The target is a SnoaL-like domain-containing protein from the sordariomyceta group of fungi, and the sequence shown may be just one domain of it.

Target sequence: MSSSPYPTKARIREIFAHLAVGDPVAFYAHVADDVDWTIMGSHALSGRYTDKATLTSKATSRTGGLFEGPVKMRIVDVIGGEVEEWAVVEMALDGICKNGLVYNNTYSWSTRWQNGKIVQVRAYLDGLILNRALAENEDKS

The site is a largely helical surface bordered by loops. The binder, a 70-residue minibinder, approaches it mainly with its first helix.

Starting design: QSARELRSAFQTKMIALAFKVNGSGMSRKDKEKEMKKARKKLRKILKALLKANGEDPDEDEDELDSIFDS

In silico complex, binder last:
């Protein structure tokens, strides 16, 4: 039995289950305060965020305004981890925006773990549909 | 309550607030205004609590910036 300082795939799935049920506050409790989080691409949310508060306030919480209900990011796969610090978490958001736009986005987050918390993320996604969804829905009641 | 616990609690409050405000039906401009107002208020409260807890506010400014100036 190897003793690893990095979380198992099962533990990673437990943490990401918070996003799958639409509870981002519970998810971000497992993210380091000084996380290094790069949202890849050239869209309205893209950029490098070096603290959790900036990341959530300026970027990741904005997705919540696109839908009537909670944002649920279904886990597709967890690749790596366990004996290494990096794990890729693949997710899908199968949603319909407030204006009826079908929002079927897919995500691949390369996550780095330290002391049981996420300390770095490189987040890949379909920026084209995200930009359209934001432009058409972010200001809707 | 330790200074570390206070900072963590307020970061959690900011995160919860961000998801509440951005999930609301307000315009983007009104969301940004609400977030700015809340950041100023919560920053003042945390500074007061840290000072009451015996902390040096000048040594805390970089940490406060990381919590509130997002």
């Amino acid at each position: 039995m190897s003793s690893s300082p990095y979380p198992t795939k099962a533990r990673i799935r437990e943490i990401f289950a918070h996003l799958a049920v639409g509870d981002p506050v519970a998810f971000y409790a497992h993210v380091a305060d000084d996380v290094d989080w790069t949202i890849m691409g050239s869209h309205a949310l893209s950029g490098r965020y070096t603290d959790k508060a900036t990341l959530t306030s300026k970027a990741t919480s904005r997705t919540g305004g696109l839908f009537e209900g909670p944002v649920k990011m279904r886990i597709v796969d967890v690749i790596g981890g366990e004996v290494e610090e990096w794990a890729v978490v693949e997710m899908a958001l199968d949603g319909i925006c407030k204006n009826g736009l079908v929002y079927n986005n897919t995500y691949s987050w390369s996550t780095r773990w330290q002391n049981g918390k996420i300390v770095q993320v490189r987040a890949y996604l379909d920026g084209l549909i995200l930009n359209r969804a934001l432009a058409e829905n972010e200001d809707k009641s | 309550q330790s200074a570390r616990e206070l900072r963590s609690a307020f970061q959690t409050k900011m995160i919860a607030l961000a998801f509440k405000v951005n999930g609301s039906g307000m315009s983007r401009k009104d969301k940004e205004k609400e977030m700015k107002k809340a950041r100023k208020k919560l920053r003042k409260i945390l500074k007061a609590l840290l000072k009451a807890n015996g902390e040096d506010p000048d040594e805390d400014e970089d940490e406060l910036d990381s919590i509130f100036d997002s």

All structures and binding outcomes here come from computational prediction, and none has been measured.

## Candidate 1

What happens when F19M replaces an aromatic ring in the binder's first helix?

Prediction: Affinity is predicted to fall sharply. Binder Phe19 rests against the target's Pro24, Tyr28, Thr56, Thr60 and Ser61, whereas the methionine version cannot be placed reliably on the target. A thin, flexible chain probably covers this patch less well than a broad, flat ring.

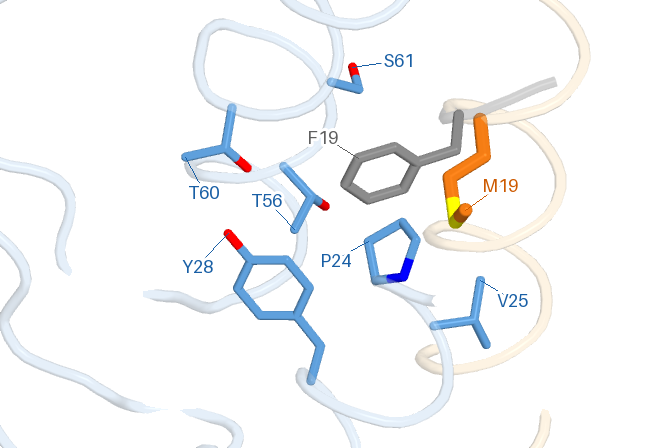
F19M overlaid on the earlier pose near target Pro24, Tyr28 and Thr60, with the old side chain gray, the new one orange and target residues blue. The close-ups each come from a single predicted structure, whose polar contacts are dashed; the text goes by what most predictions agree on, which may be fewer bonds.

## Candidate 2

How does the binder respond to I15Q in helix 1 with S70R at its tail?

Prediction: Modelled affinity decreases steeply. Ile15 lies against target Tyr28, Lys52 and Thr56, and Ser70 against Thr54, but the edited binder finds no convincing position. Burying a polar amide in place of isoleucine could be costly, although the arginine may also contribute.

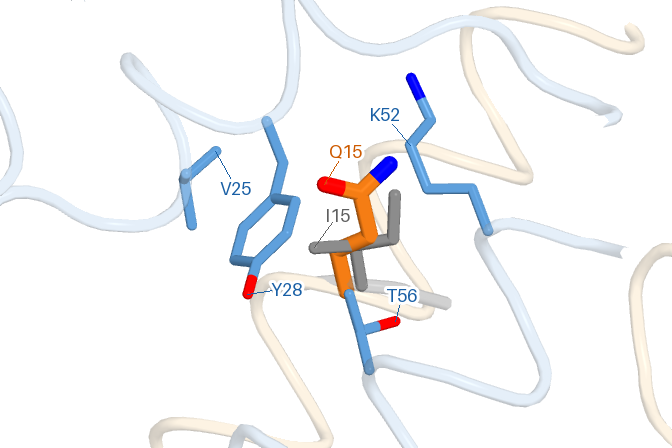
I15Q with target Val25, Tyr28, Lys52 and Thr56.

## Candidate 3

What about two loop edits, M26Y and S70Q?

Prediction: Expected affinity holds steady. Binder Met26 only grazes target Glu138, and tyrosine likewise grazes Asp139 and Lys140. Gln70 gives up serine's closer contact with Thr54. Binder Arg28 and Lys31 gain salt bridges to target Asp139 without a net benefit, perhaps because water competes for exposed charges. The starting design remains the current lead.

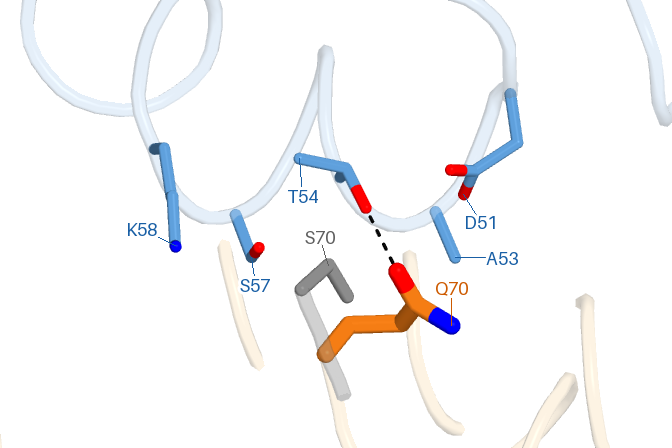
S70Q beside target Thr54, Ser57 and Lys58.

## Candidate 4

Where does F19I take the design when paired with G25L in the following loop?

Prediction: There is a large decrease in predicted affinity, and no dependable pose. Isoleucine is hydrophobic but lacks the flat face that Phe19 offers target Pro24 and Tyr28. Leucine may also constrain the binder's loop, where Gly25 skims target Lys140 and Ser141. Either edit could be responsible.

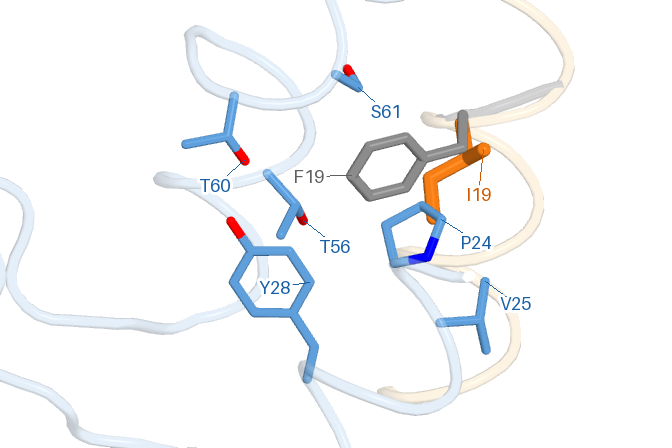
F19I overlaid on the earlier pose, with target Pro24, Tyr28, Thr56 and Thr60.

## Candidate 5

What does I15V, the removal of a single carbon, do?

Prediction: Predicted affinity increases, and this candidate becomes the current lead. Val15 keeps isoleucine's contacts with target Tyr28, Lys52 and Thr56. Along the same helix, binder Ser8 now hydrogen-bonds to target Asp33, Gln11 bonds to the Ala53 backbone, and Ala16 meets Val25. The shorter branched side chain may let the helix settle more snugly.

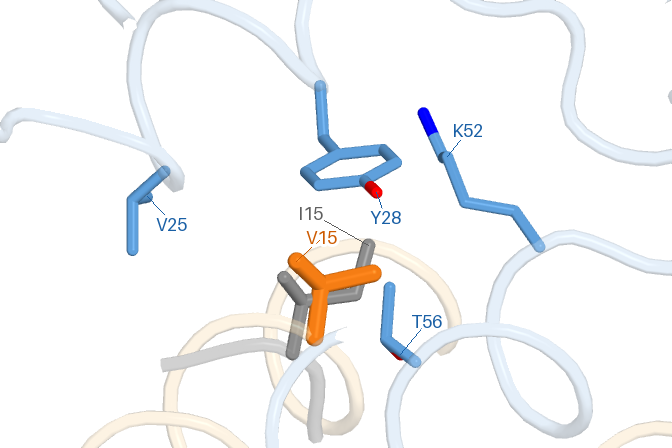
I15V among target Val25, Tyr28, Lys52 and Thr56.

## Candidate 6

With Val15 in place, what follows from A16R in helix 1 and I67V in helix 3?

Prediction: Computed affinity hardly moves. Arg16 contacts target Val25 as alanine does, and position 67 exchanges a faint touch on Ala53 for a backbone hydrogen bond to Thr54. Binder Gln11, Met14 and Met35 gain contacts with target Asp51, Ala53 and Ser57, respectively. These additions bring no clear advantage, and neither edit is kept.

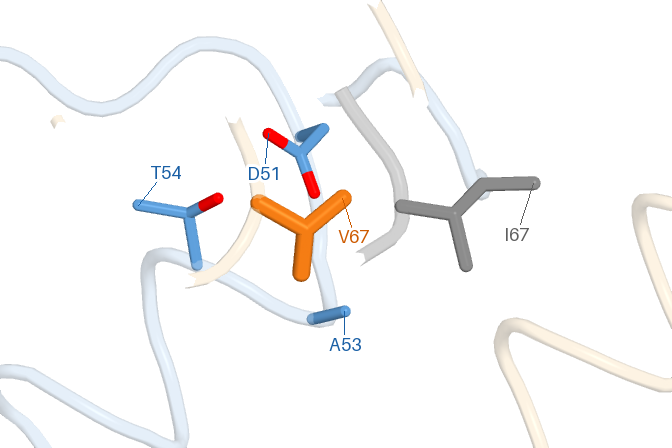
I67V near target Asp51, Ala53 and Thr54, with the old binder overlaid on the new pose.

## Candidate 7

How does the longer side chain of A18M fare in helix 1?

Prediction: Predicted affinity drops a long way. Binder Ala18 sits against target Thr56 and Ser57, and its backbone hydrogen-bonds to Ser61. Methionine keeps the packing but loses the bond, while binder Arg28 shifts toward target Asp139. The helices probably approach too closely here to accommodate the extra bulk.

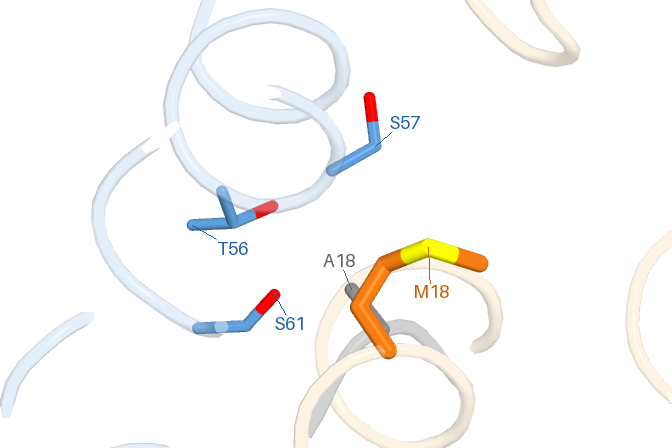
A18M facing target Thr56, Ser57 and Ser61.

## Candidate 8

What comes of combining F19Y with I67V?

Prediction: Modelled affinity is about the same as the current lead's. Tyr19 retains most of phenylalanine's contacts, loses target Val25 and adds a hydrogen bond to Thr60. Val67 makes only glancing contacts, and binder Met14 reaches target Ala53. Keeping the aromatic ring seems to preserve the fit.

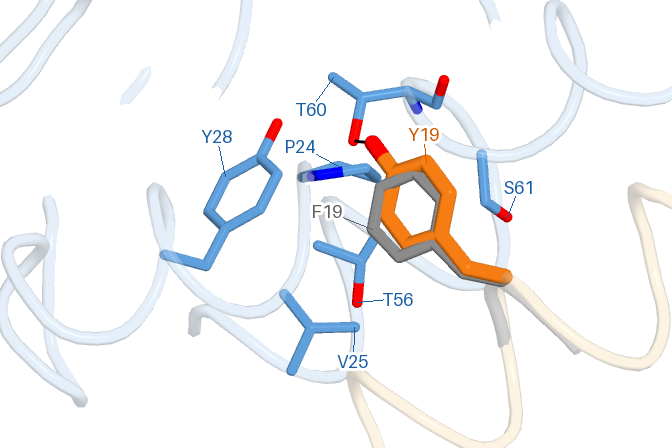
F19Y with target Pro24, Val25, Tyr28 and Thr60.

## Candidate 9

What is the effect of G23D at the end of helix 1 together with R28L in helix 2?

Prediction: Expected affinity decreases greatly, and the binder's placement becomes uncertain. Gly23 lies near target Gly64 and Gly65, where a charged side chain may not fit. Leucine removes the salt bridge from binder Arg28 to target Glu138 and puts a nonpolar group among charges. The two effects cannot be separated here.

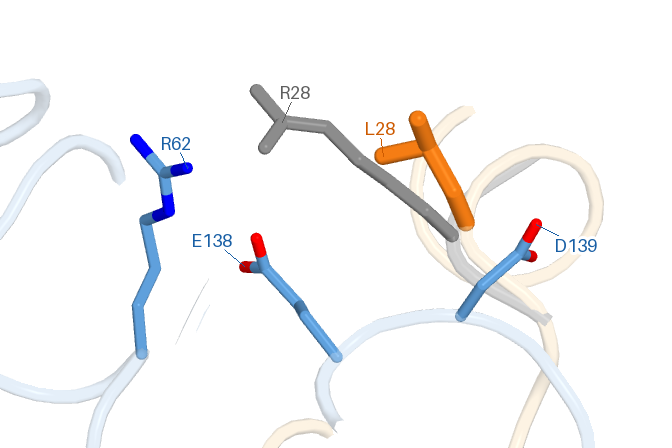
R28L overlaid on the earlier pose beside target Arg62, Glu138 and Asp139.

## Candidate 10

Do V15L and N22Q, each adding a carbon in helix 1, change anything?

Prediction: They bring a steep fall in predicted affinity. Leu15 keeps valine's partners and adds target Val25. Gln22 retains the backbone bond to target Gly65 but loses asparagine's hydrogen bonds to Ser61 and the Ser57 backbone. Binder Ser8 and Gln11 also lose their hold on target Asp33 and Ala53. One or both longer side chains may nudge the helix out of place.

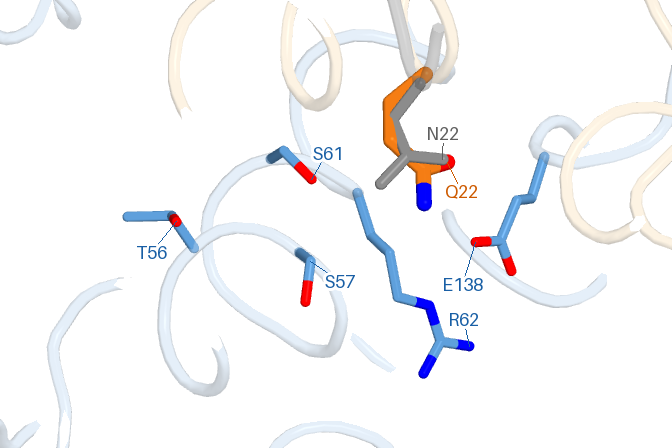
N22Q near target Ser57, Ser61 and Arg62.

## Candidate 11

How does helix 1 take S8Y and A18S?

Prediction: Computed affinity decreases. Tyr8 gives up serine's hydrogen bond to target Asp33 and merely brushes Ala29. Ser18 keeps alanine's contacts, but binder Gln11 loses its bond to target Ala53, and Phe19 loses Val25. The tyrosine looks the more disruptive edit, though a hydroxyl in the tight space at position 18 could also cost something.

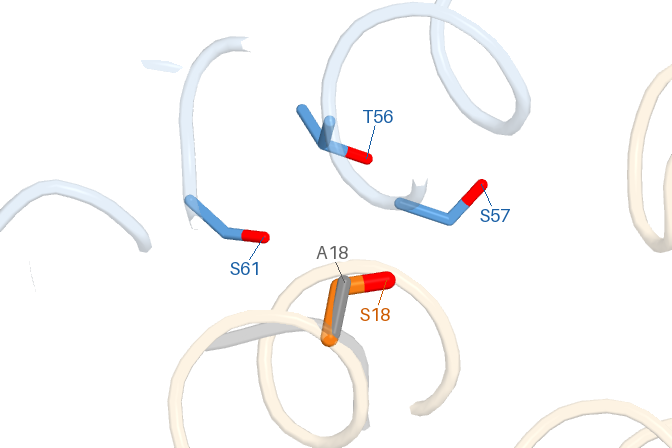
A18S facing target Thr56, Ser57 and Ser61.

## Candidate 12

What if M26Q and R28Q put glutamines in the loop and helix 2?

Prediction: Predicted affinity is essentially unchanged. Binder position 26 stays peripheral. Gln28 lies against target Glu138 and Asp139, losing both arginine's salt bridge and its proximity to the like-charged Arg62. Those effects may cancel, and the salt bridge appears dispensable.

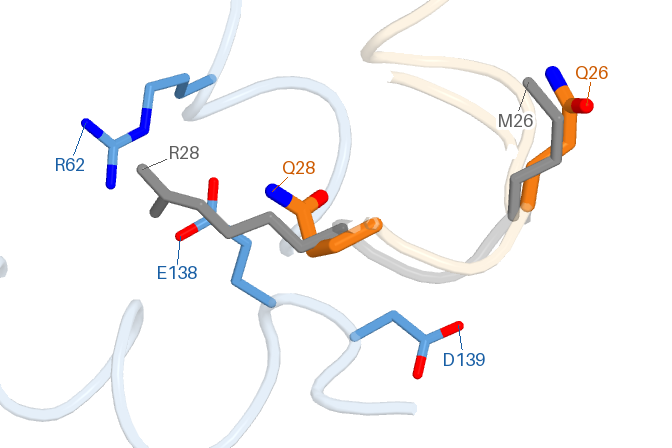
R28Q and M26Q with target Arg62, Glu138 and Asp139.

## Candidate 13

How does S8Y behave alongside N22A?

Prediction: The pair lowers modelled affinity. Tyr8 again forfeits the bond to target Asp33, although binder Gln11 picks one up. Ala22 still touches target Ser61 but loses the hydrogen bonds to Ser57, Ser61 and Gly65. That loss is a plausible cause, yet S8Y also accompanies the decrease in candidate 11, so asparagine's share is uncertain.

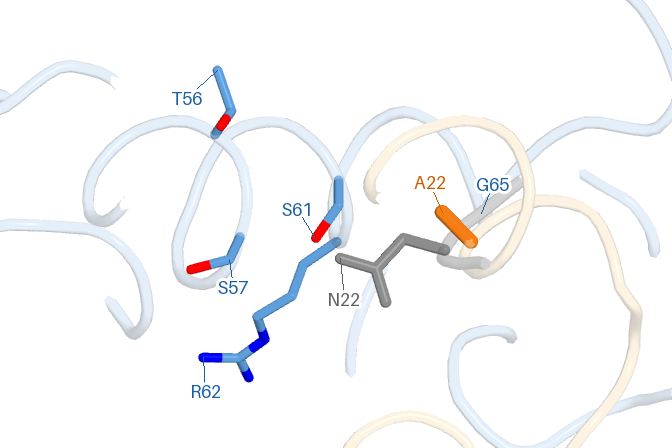
N22A beside target Ser57, Ser61, Arg62 and Gly65.

## Candidate 14

What does a ring in helix 3, through S66Y, contribute?

Prediction: Expected affinity stays level. Binder Ser66 hardly reaches target Asp51 and Thr54, whereas tyrosine leans on Asp51 and hydrogen-bonds to the Thr50 backbone. Binder Met35 gains target Ser57, while Phe19 loses Val25. Gains at the rim may be too small to matter, or be offset at the center.

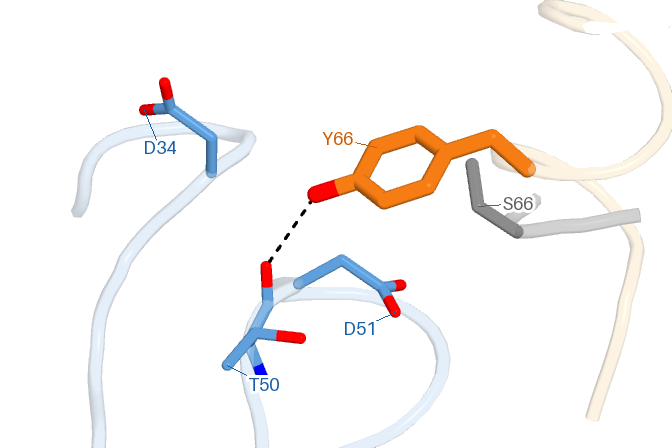
S66Y near target Asp34, Thr50 and Asp51.

## Candidate 15

What does N22P do near the end of helix 1?

Prediction: A large drop in affinity is predicted. Pro22 makes no lasting contact with the target, so asparagine's bonds to Ser57, Ser61 and Gly65 all vanish. Binder Gln11 gains contacts around target Asp51, but Ala16 and Phe19 leave Val25. Proline has neither a side-chain amide nor a backbone NH, and it probably distorts the helix as well.

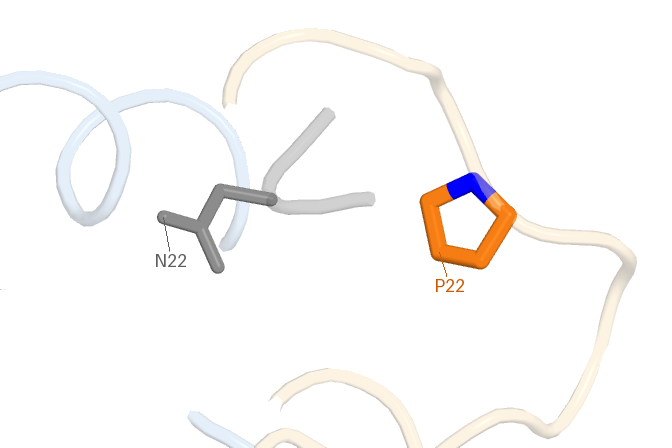
N22P, with the old binder overlaid on the new pose and no target residue near enough to draw.

## Candidate 16

What does F19Y do on its own?

Prediction: Computed affinity shows no real change. As in candidate 8, the ring stays against target Pro24, Tyr28, Thr56, Thr60 and Ser61, and the hydroxyl bonds to Thr60. Target Val25 loses the ring but gains binder Val15. The new bond may only repay the cost of taking the hydroxyl out of water. The current lead keeps Phe19.

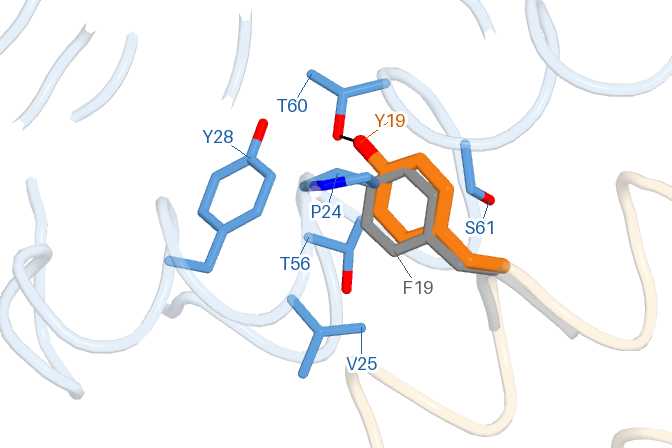
F19Y among target Pro24, Tyr28, Thr56, Thr60 and Ser61.

## Candidate 17

What results from the neighboring edits S66E and I67A in helix 3?

Prediction: Predicted affinity increases, and both edits enter the current lead. Neither residue grips the target: Glu66 loses serine's faint contacts, and Ala67 brushes Lys58 where isoleucine brushes Ala53. Elsewhere, binder Gln11 bonds to target Asp51, Met14 meets Ala53 and Met35 meets Ser57, while the Ser8 bond and Ala16 contact disappear.

Glutamate and alanine both favor helices and might help helix 3 settle. However, the same new contacts arise in candidate 6 without benefit, so they do not fully explain the gain, and neither edit can take sole credit.

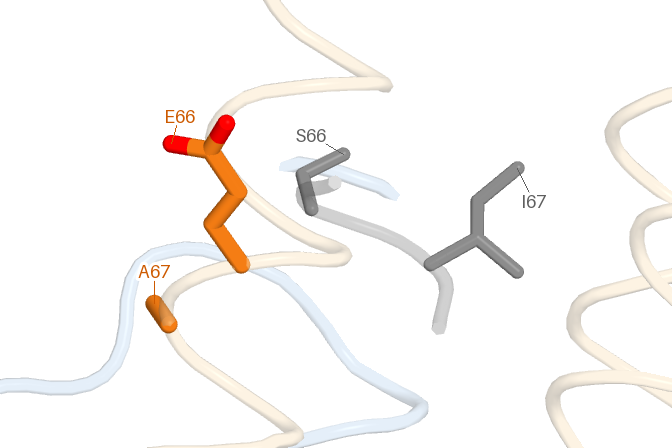
S66E and I67A, with the old binder overlaid on the new pose and no target residue within drawing range.

## The resulting design

Candidate 17 is the best overall, carrying I15V, S66E and I67A. Its predicted affinity is far above the starting design's, and its interface is modelled with confidence.

Final design: QSARELRSAFQTKMVALAFKVNGSGMSRKDKEKEMKKARKKLRKILKALLKANGEDPDEDEDELDEAFDS

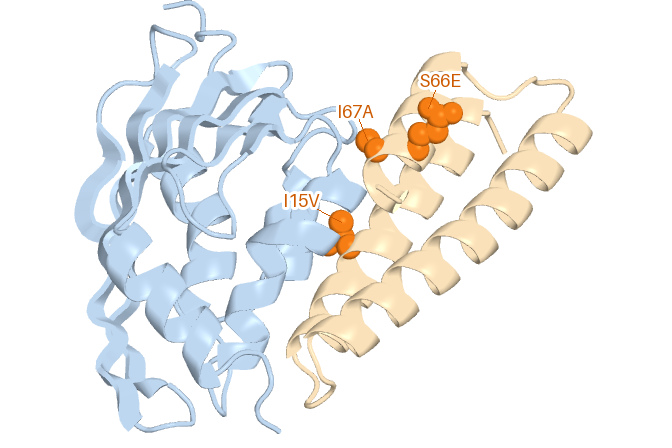
The whole final complex, with the target pale blue, the binder pale orange and side chains that differ from the start as orange spheres.

## What this target wants

The predictions favor a binder helix fitted closely against the target surface formed by Pro24, Tyr28 and the stretch from Lys52 to Gly65. Binder positions 15, 18, 19 and 22 carry this interface. They favor a compact hydrophobic side chain at 15, valine over isoleucine, and a small one, alanine, at 18. Position 19 suits an aromatic ring, with phenylalanine and tyrosine about equal. At 22, asparagine has the reach to bond with target Ser57 and Ser61.

In the final model, binder Gln11 adds hydrogen bonds at target Asp51 through Ala53, supported by packing from Met14, Met35, Leu64 and Phe68, none of which is edited here. Glu66 and Ala67 are favored as a pair, and position 28 appears to accept arginine or glutamine.

The clearest things to avoid are methionine at 18 or 19 and proline at 22. Glutamine or leucine at 15, isoleucine at 19, glutamine or alanine at 22, tyrosine at 8 and leucine at 28 are also suspect, though each is tested only with another edit. Extra contacts at the rim do little by themselves for predicted affinity, so the fit of the central helix comes first.